Notebook on an antibody Fv against a BolA family protein

The target was a BolA family transcriptional regulator from Vitrella brassicaformis, or possibly one domain of it. BolA proteins are small and widespread, and many are linked to iron-sulfur cluster handling. The binder was an antibody Fv, a heavy-chain variable domain paired with a light-chain one. Every structure and every change in binding described here was computed, not measured, so whether any design really binds is unknown.

Target sequence: MGPVYDAIERKLTEELSPTSLEIVDESAGHADHLGMQEEPHKFAGGETHFRIDVTSEMFEGLSRVKRHQLVYKILDEEIKNAIHAISINAQAPE

Starting design, which served as the first template: VH: QVQLVQSGAEVKKPGSSVKVSCKASGGTFNKQTISWVRQAPGQGLEWMGRINPKNRKANYAQKFQGRVTITADKSTSTAYMELSSLRSEDTAVYYCARKKENQPPYGAGFSYWGQGTLVTVSS VL: DIQMTQSPSSVSASVGDRVTITCRASQGIDEALAWYQQTPGKAPKLLIYAASSLESGVPSRFSGSGSGTDFTLTISSLQPEDFATYYCQQAWLFRFTFGPGTKVDIK

Here is the predicted structure of the unmutated complex.
């Protein structure tokens, strides 16, 4: 696993204490690199596209927009410096 | 109706450990987290950590990471906080605290508090 | 961790006064802020949660406002039982933090 993946996993685990967390690096499927053409130095590390499925009790009572905002704030550094595209599925536990 | 009853005061020597208990009653034990908060004499409140009794997952404040262990026993409706490698600066009243059972965790405060347990660390 | 500050550190006031206490977070926490009252020898008592929601059983002279980084607790008309120390607490992340406290003393 690469350093961006490790940072996402660490930060989400520490800040949200998730009951489930799945992080998928989808960067290989974007080898044609629409986003890398725009910012080639940002995306040279190869970890640019992620799908995140996270379940946390912190999301109870929050709108989908609020849940996404929380995840974005936690991952601000990675989004600014490495991630071109991120897909977030944020759920409360049953 | 919800009550949190803590174990009694303790006097400890530097370098030892202390384990404080918090027995919950009047609600459903595993439907809300239990937090631990301490207060040194004349000082403010410090959150130490929490446990979710349902899945036994604990989270700790950065300051206490590596020295504190928080556990829960569903069969006795009791949470425990153990602090190791005690120093004189650890002299404080230790509280357990809970949010309301039906309150979402985001933005929630602690509605229920134990009576506090004085731990004195002196040589 | 998110650092919390409070102002003033203490205030002297009389019964009937309007008292305003401020709390500042080191980063944005939206509305995830609680206020507590503590008298000596007792556990803290929750007053306000989610920045502005009044806890059940708390008198309506207490109110909270603010969002983001700046928050205010207001006591509209101070009563004798309100002489205490007041703490804010961020509830944005599971690693909660308290402010240092504001002591409200009789003038």
């Amino acid at each position: 696993m690469g350093p961006v993946y490790d940072a996402i996993e660490r930060k989400l685990t520490e800040e949200l204490s998730p009951t489930s967390l799945e992080i998928v690096d989808e960067s290989a499927g974007h080898a044609d690199h629409l986003g890398m053409q725009e910012e080639p130095h940002k995306f040279a590390g190869g970890e640019t596209h992620f799908r995140i499925d996270v379940t946390s009790e912190m999301f109870e009572g929050l709108s989908r927009v609020k849940r996404h905002q929380l995840v974005y704030k936690i991952l601000d550094e990675e989004i600014k410096n490495a991630i071109h595209a991120i897909s977030i599925n944020a759920q409360a536990p049953e | 109706q919800v009550q949190l009853v803590q174990s009694g005061a303790e006097v400890k020597k530097p370098g030892s450990s202390v384990k404080v208990s918090c027995k919950a009653s009047g609600g459903t034990f595993n439907k809300q987290t239990i937090s631990w908060v301490r207060q040194a004499p004349g000082q403010g409140l410090e959150w130490m950590g929490r446990i979710n009794p349902k899945n036994r997952k604990a989270n700790y404040a950065q300051k206490f990471q590596g020295r504190v262990t928080i556990t829960a026993d569903k069969s006795t409706s009791t949470a425990y906080m153990e602090l190791s490698s005690l120093r004189s600066e650890d002299t404080a009243v230790y509280y357990c605290a809970r949010k309301k059972e039906n309150q979402p965790p985001y933005g929630a405060g602690f509605s229920y508090w134990g009576q506090g347990t004085l731990v004195t660390v002196s040589s | 961790d998110i650092q919390m500050t409070q102002s003033p550190s203490s205030v002297s006031a009389s019964v009937g006064d309007r008292v305003t206490i401020t709390c500042r977070a080191s980063q944005g926490i939206d509305e995830a802020l609680a206020w507590y009252q503590q008298t000596p020898g007792k556990a803290p008592k929750l007053l306000i949660y989610a920045a502005s929601s009044l806890e059940s059983g708390v008198p309506s002279r207490f109110s909270g406002s603010g969002s983001g980084t700046d928050f205010t607790l207001t006591i509209s008309s101070l009563q004798p039982e309100d002489f205490a120390t007041y703490y804010c607490q961020q509830a944005w992340l599971f690693r909660f933090t308290f402010g240092p406290g504001t002591k409200v003393d009789i003038k």

Residues were numbered sequentially along each chain, without antibody gaps. The target site combined two kinds of surface. Leu16, Met58, Leu62, Leu70 and Ile74 offered greasy contact, while Glu14, Glu15, Glu57, Lys66 and Lys73 supplied charge. Ser17, Pro18 and Thr19 lay along one edge, with the loop Glu60 to Leu62 near another.

In the starting model, heavy-chain Arg50 formed a salt bridge with target Glu57, heavy-chain Asn52 hydrogen-bonded to the same residue, and heavy-chain Asn59 hydrogen-bonded to target Ser17. In the third heavy-chain loop, Pro105 and Tyr106 covered target Met58 and its neighbours. Light-chain Asp30 paired with target Lys66 and Lys73, light-chain Glu31 with Lys66, and light-chain Arg95 with Glu15. Light-chain Trp92, Leu93 and Phe94 filled the space between.

The first step combined heavy-chain R50N/P105S with light-chain L93Y/F94Y. Predicted binding after these edits was far worse than that of the template, which was kept. Arg50 had paired with target Glu57, Pro105 had touched Glu57, Met58 and Glu60, Leu93 had rested on Glu15, and Phe94 had covered Leu16, Ser17, Glu57 and Met58. The new complex was modelled too uncertainly to assign contacts. Losing the positive charge opposite Glu57 may have contributed, but four edits came together and none could be singled out.

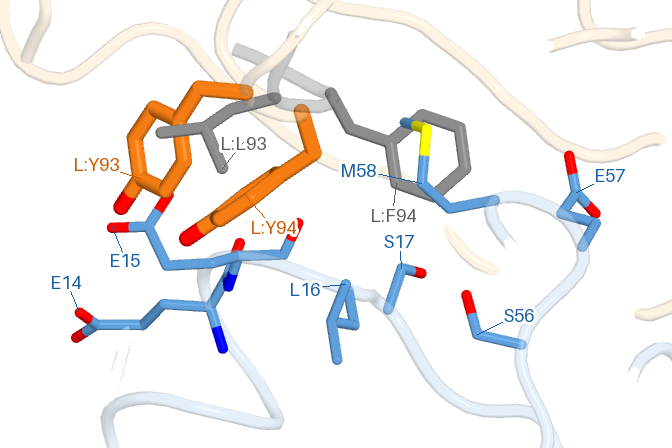
Light-chain F94Y and L93Y near target Glu15, Leu16, Ser17 and Met58, laid onto the earlier design's pose, with old side chains gray, new ones orange and target residues blue. Throughout, dashed lines are the polar contacts of just the one model drawn; the text goes by what most predictions agree on, which may be fewer bonds.

The next step modified the binder through light-chain G28E/W92M, and its computed affinity held about steady, so the template stayed. Gly28, in the first light-chain loop, had only grazed target Lys73; Glu28 lay against it. Met92 kept the contacts of Trp92 with target Leu70 and Lys73. Methionine is also large and greasy, which probably explains why that surface remained covered.

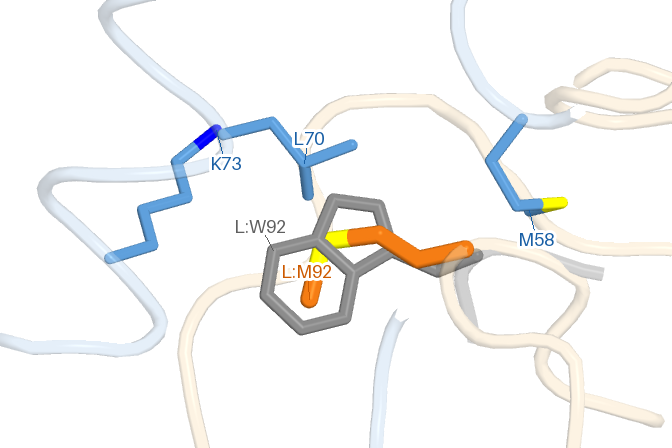
Light-chain W92M beside target Met58, Leu70 and Lys73.

The effect of light-chain D30G on predicted binding was strongly detrimental, and the template was unchanged. Asp30, in the first light-chain loop, had formed salt bridges with target Lys66 and Lys73. Glycine has no side chain to carry a charge, so the likely cause was the loss of a negative partner for two lysines. No dependable pose emerged for the variant, but this edit was made alone, so the drop belonged to it.

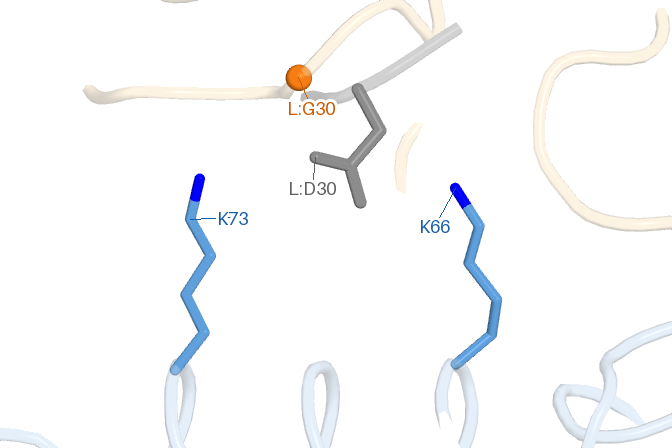
Light-chain D30G beside target Lys66 and Lys73.

The variant carrying heavy-chain R50K/N55F/Y106G and light-chain L93K was predicted to engage the target far less strongly than the template did, and it was set aside. Tyr106 had covered target Met58, Leu62 and Lys66, Leu93 had touched Glu15, Arg50 had paired with Glu57, and Asn55 had sat at the margin near Thr19. The replacement contacts could not be read with confidence. Removing the aromatic ring at 106 probably uncovered greasy surface, although the step did not separate that edit from the others.

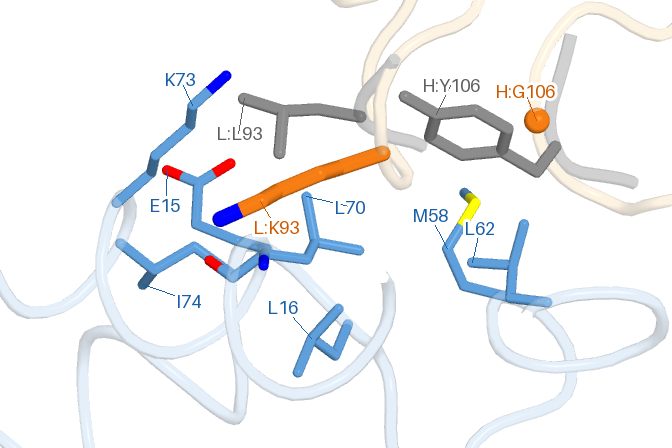
Heavy-chain Y106G and light-chain L93K near target Glu15, Met58, Leu62 and Lys66, laid onto the earlier design's pose.

Here heavy-chain N59S was examined, and binding to the target was predicted to be largely unaffected by it; the template remained. Asn59, in the second heavy-chain loop, had hydrogen-bonded to target Ser17, whereas Ser59 was merely nearby. Heavy-chain Arg50 now hydrogen-bonded to Ser17 but gave up its salt bridge with Glu57. Heavy-chain Tyr106 gained a hydrogen bond to Lys66, light-chain Leu93 reached Met58, and light-chain Glu31 lost Lys66. The gains and losses may simply have offset one another.

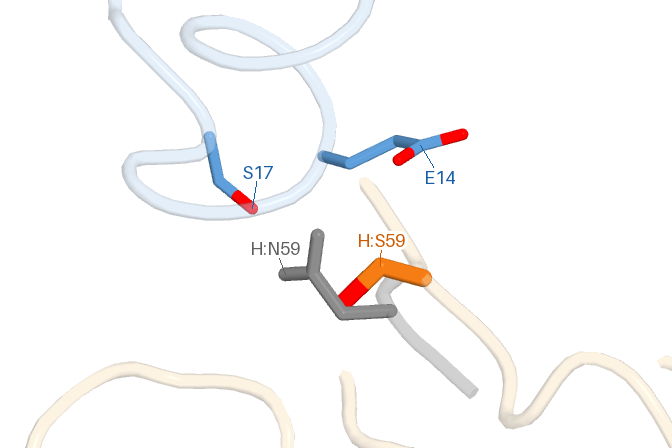
Heavy-chain N59S near target Glu14 and Ser17.

Predicted binding after light-chain R95I was worse than that of the template, which was retained. Arg95, in the third light-chain loop, had formed a salt bridge with target Glu15. Isoleucine is greasy and uncharged, so it could not replace that pairing, which plausibly accounts for the loss. The contacts of Ile95 itself were not resolved reliably.

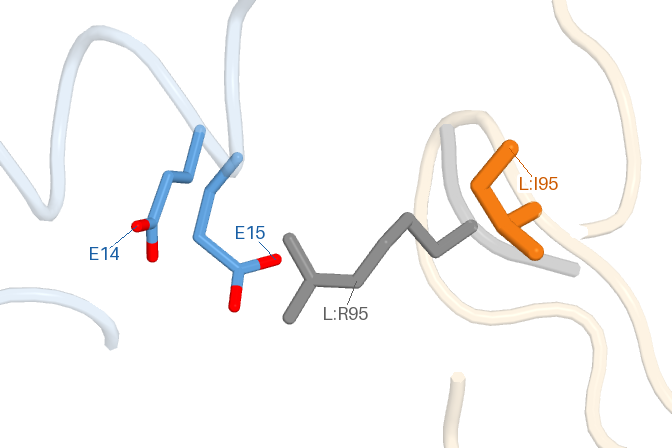
Light-chain R95I near target Glu14 and Glu15.

The binder was next modified through heavy-chain K57T/Y106W and light-chain L93F/F94Y, and its computed affinity fell by a large margin; the template held. Lys57 had sat at the margin near target Ser17 and Pro18, and Tyr106 had covered Met58, Leu62 and Lys66. Leu93 and Phe94 had supplied the greasy contacts to Glu15, Leu16, Ser17, Glu57 and Met58. With no trustworthy pose, the contacts could not explain the fall or show which edit mattered.

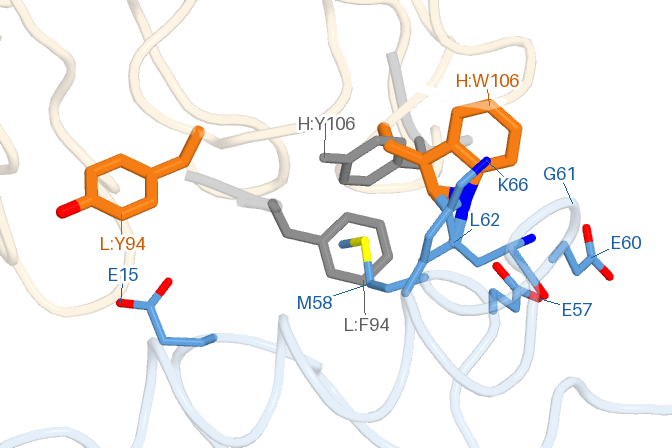
Heavy-chain Y106W and light-chain F94Y near target Glu57, Met58, Leu62 and Lys66.

The effect of heavy-chain R50K together with light-chain D30E/L93Y/F94Q on predicted binding was severely detrimental, so the template carried on. Arg50 had paired with target Glu57, Asp30 with Lys66 and Lys73, while Leu93 and Phe94 had covered the greasy ground between. R50K and D30E both preserved charge, but F94Q put a polar side chain where an aromatic one had touched Leu16 and Met58. That mismatch was a plausible contributor, not an isolated cause, and the modelled interface was unsettled.

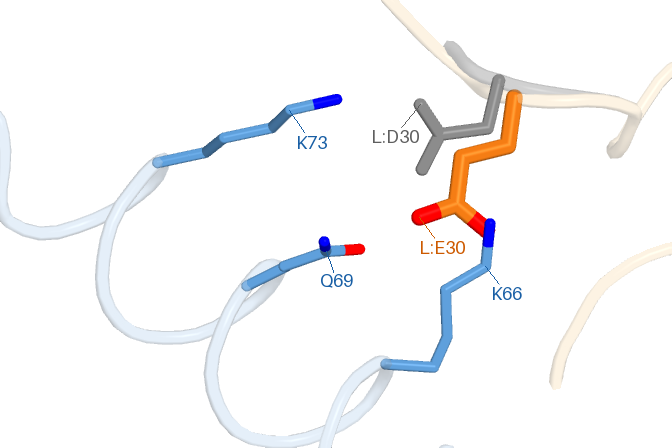
Light-chain D30E near target Lys66, Gln69 and Lys73, laid onto the earlier design's pose.

The heavy-chain A58T variant was predicted to engage the target more strongly than the template did, and it became the new template. Ala58, in the second heavy-chain loop, had made no steady target contact, and Thr58 came only marginally close to Ser17. Elsewhere, heavy-chain Asn59 hydrogen-bonded to the backbone of target Glu14, heavy-chain Tyr106 hydrogen-bonded to Lys66, and light-chain Leu93 reached Met58, while light-chain Glu31 lost Lys66. The edit acted alone, but its own contacts did not explain the gain.

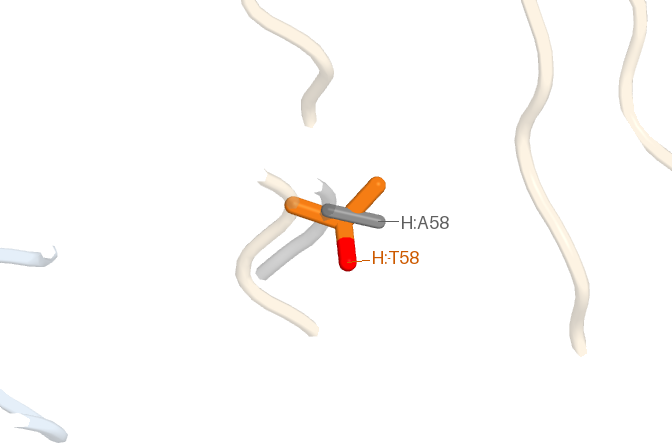
Heavy-chain A58T, with no target residue close enough to be drawn.

Here heavy-chain P105V and light-chain D30R/L93G/F94R were examined together, and binding to the target was predicted to be greatly diminished by them. The A58T template stayed. Asp30 had paired with target Lys66 and Lys73, Leu93 had covered Glu15, Met58, Leu70 and Ile74, Phe94 had kept its greasy contacts, and Pro105 had touched Met58. D30R placed positive charge near two lysines, where repulsion would be expected. The other edits could also have contributed, and no reliable pose was available to tell.

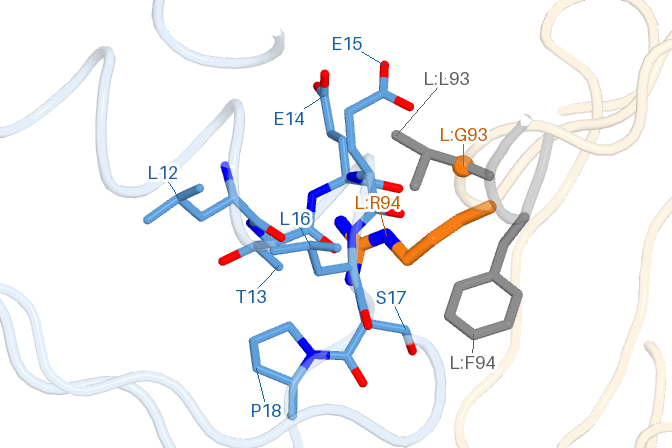
Light-chain F94R and L93G near target Glu14, Glu15, Leu16 and Ser17, laid onto the earlier design's pose.

Predicted binding after heavy-chain R50L and light-chain F94R was far worse than that of the template, which was not replaced. Arg50 had carried the salt bridge to target Glu57, and Phe94 had covered Leu16, Ser17, Glu57 and Met58. The pair took a charge away from an acidic residue and brought one into a largely greasy patch. Both changes looked unfavourable chemically, but their effects were not separated, and the new contacts remained unclear.

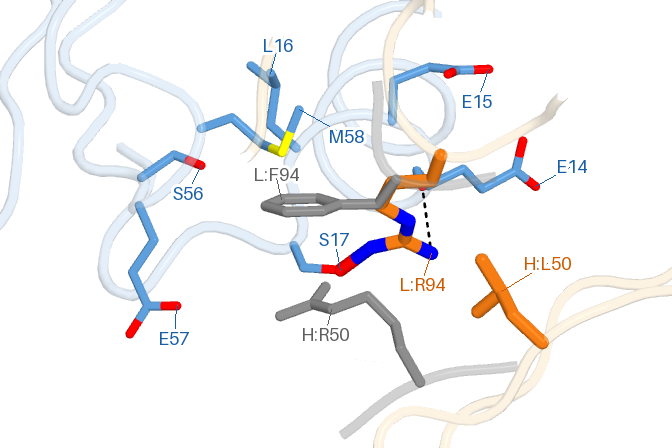
Heavy-chain R50L and light-chain F94R near target Glu15, Leu16, Glu57 and Met58.

The binder was then modified through heavy-chain K57R/P105G and light-chain L93F/F94P, and its computed affinity dropped sharply. The template was left as it was. Lys57 had skirted target Ser17, Pro18 and Thr19, Pro105 had touched Met58, and Leu93 and Phe94 had formed the broad greasy contact. Glycine at 105 and proline at 94 offered less side chain to cover that surface, a possible reason for the drop. The uncertain model left the four edits' shares unresolved.

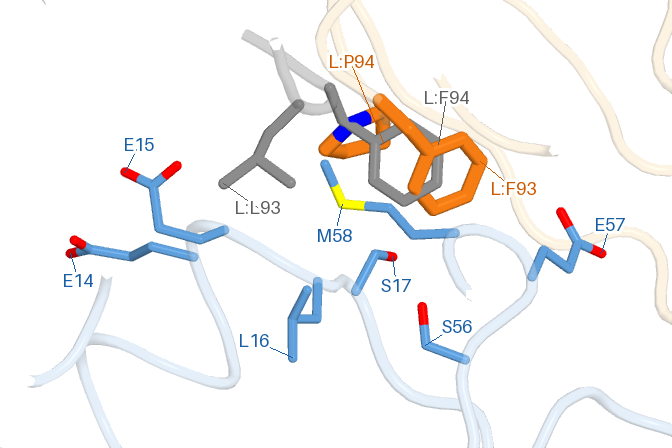
Light-chain L93F and F94P near target Glu15, Leu16, Glu57 and Met58.

The effect of heavy-chain P104N on predicted binding was strongly detrimental, and the template did not change. Pro104, in the third heavy-chain loop, had rested against target Gly61. Asparagine is polar, and probably suited that contact less well than greasy proline. Its own placement was not modelled dependably, but as the sole edit it accounted for the loss.

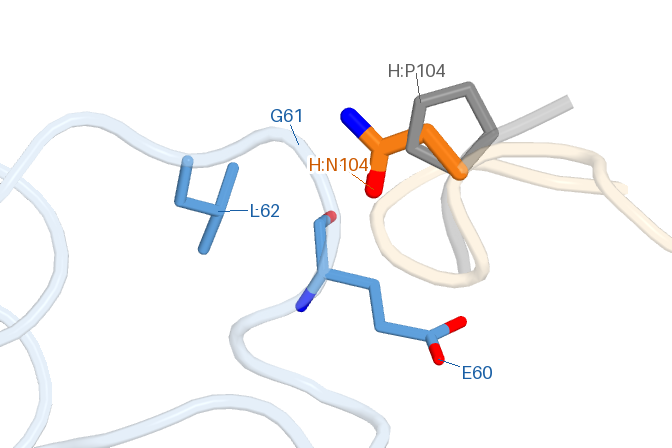
Heavy-chain P104N near target Glu60, Gly61 and Leu62.

The variant with heavy-chain N55L/P105L/F110L and light-chain F94L was predicted to engage the target more strongly than the template did, and all four edits were carried forward. Asn55 had been marginal near target Thr19; Leu55 covered Thr19, Glu57 and Pro93. Leu105 touched Glu57 as well as Met58, and Leu94 kept every contact of Phe94. Residue 110 made no steady target contact before or after. Heavy-chain Lys57 gained a hydrogen bond to the backbone of Pro18, heavy-chain Pro104 reached Leu62, and light-chain Arg95 hydrogen-bonded to the backbone of Glu14, while heavy-chain Asn59 lost that residue. Added greasy contact may have helped, but credit could not be divided.

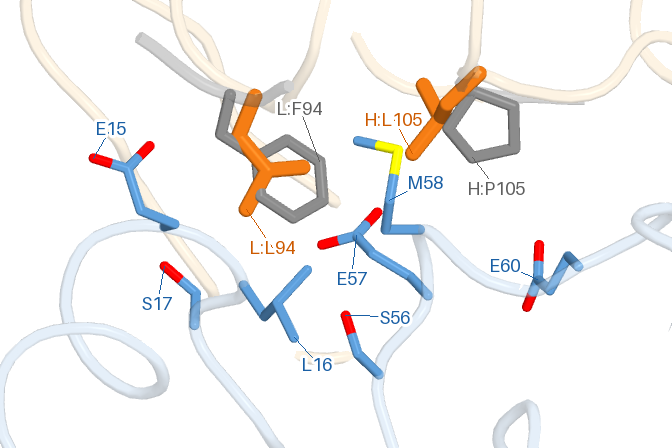
Light-chain F94L and heavy-chain P105L near target Leu16, Ser17, Glu57 and Met58.

Here heavy-chain Y106W and light-chain F96W were examined, and binding to the target was predicted to be enhanced by the pair, which entered the template. Trp106 kept the contacts of Tyr106 with target Met58, Leu62, Lys66 and Leu70, though the hydrogen bond to Lys66 went. Residue 96 had no steady target contact in either form. Heavy-chain Lys57 gained a hydrogen bond to Ser17, while heavy-chain Arg50 lost its salt bridge with Glu57. Tryptophan's larger aromatic surface at 106 may have compensated, but the two edits were not tested apart.

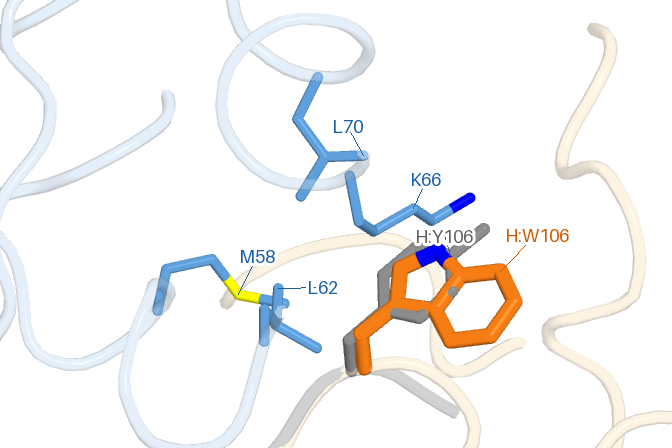
Heavy-chain Y106W near target Met58, Leu62, Lys66 and Leu70.

Predicted binding after heavy-chain P104A/L105N was about on par with that of the template, which was kept. Ala104 held on to target Gly61 but lost Leu62. Asn105 still touched Met58 and exchanged its contact with Glu57 for a hydrogen bond to that residue's backbone. Heavy-chain Arg50 recovered its salt bridge with Glu57 and heavy-chain Asn59 hydrogen-bonded to Ser17, whereas heavy-chain Lys57 lost its hydrogen bond there and light-chain Leu94 moved off Ser17. New polar contacts may have balanced the lost greasy ones.

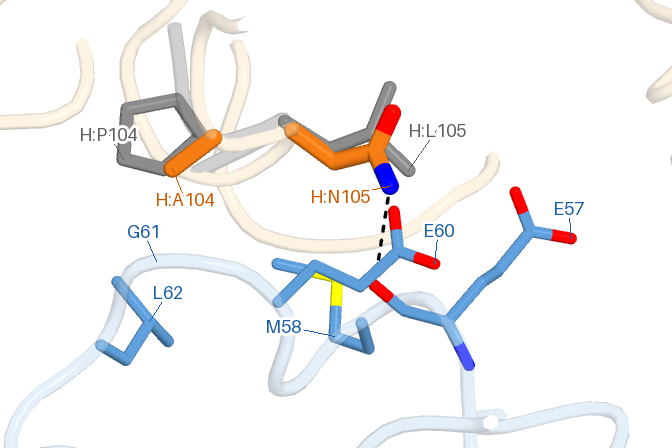
Heavy-chain P104A and L105N near target Glu57, Met58, Gly61 and Leu62.

Another step modified the binder through heavy-chain T33D/N59Q and light-chain W92V/L94K, and its computed affinity fell far below the template's. The template stood. Thr33 and Asn59 had been marginal contacts near target Glu57, with Asn59 also near Ser17. Trp92 had covered Leu70 and Lys73, and Leu94 had covered Leu16, Ser17, Glu57 and Met58. T33D set negative charge near Glu57, and L94K set positive charge in a mostly greasy patch; either might have hurt. The pose was too doubtful to apportion the loss.

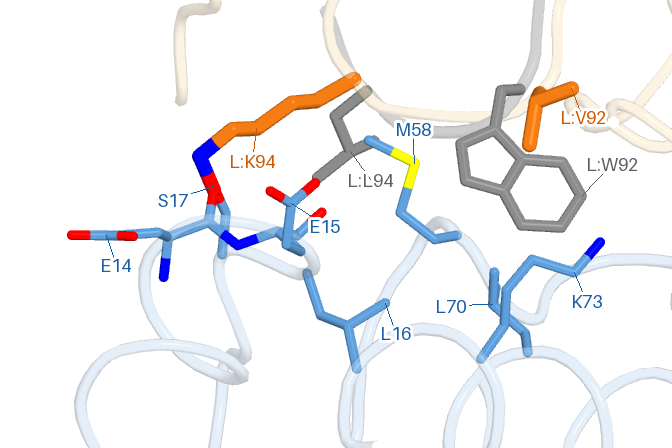
Light-chain L94K and W92V near target Leu16, Met58, Leu70 and Lys73.

The best design overall was therefore the template formed when Y106W/F96W joined the earlier edits. It carried heavy-chain N55L/A58T/P105L/Y106W/F110L and light-chain F94L/F96W, and was predicted to bind far better than the starting design. In its model, heavy-chain Lys54 also hydrogen-bonded to the backbone of target Glu94, and heavy-chain Asn52 still hydrogen-bonded to Glu57.

Best design: VH: QVQLVQSGAEVKKPGSSVKVSCKASGGTFNKQTISWVRQAPGQGLEWMGRINPKLRKTNYAQKFQGRVTITADKSTSTAYMELSSLRSEDTAVYYCARKKENQPLWGAGLSYWGQGTLVTVSS VL: DIQMTQSPSSVSASVGDRVTITCRASQGIDEALAWYQQTPGKAPKLLIYAASSLESGVPSRFSGSGSGTDFTLTISSLQPEDFATYYCQQAWLLRWTFGPGTKVDIK

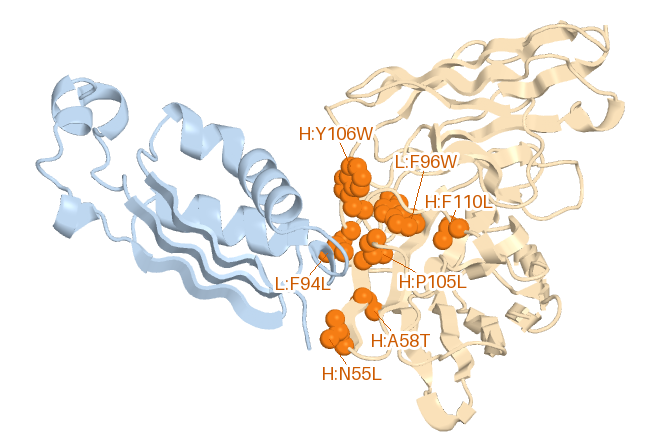
The whole complex, with the target pale blue, the binder pale orange and the side chains that differ from the start shown as orange spheres.

For this target, the predictions favored a greasy centre framed by matched charges. Light-chain 30 was the clearest charged position: aspartate suited target Lys66 and Lys73, glycine alone was very costly, and glutamate and arginine appeared only in groups that did far worse. Light-chain 95 favored arginine facing Glu15, since isoleucine alone weakened predicted binding.

At light-chain 94, phenylalanine and leucine both served well over Leu16 and Met58. Tyrosine, glutamine, arginine, lysine and proline there all belonged to far weaker combinations, so they are best avoided, though none was tested alone. Leucine at light-chain 93 was never bettered, with the same caution. At light-chain 92, tryptophan or methionine could cover Leu70 and Lys73.

On the heavy chain, the predictions favored a large aromatic residue at 106, with tryptophan part of one improved pair but also of one failed group. Leucine at 55 and 105 came with an improvement, although asparagine at 105 was tolerated alongside P104A. Position 104 favored proline, perhaps alanine, but not asparagine. Threonine at 58 helped on its own for reasons the contacts left open. Arginine at 50 could pair with Glu57, yet that salt bridge was absent from the best model, so it should not be treated as indispensable.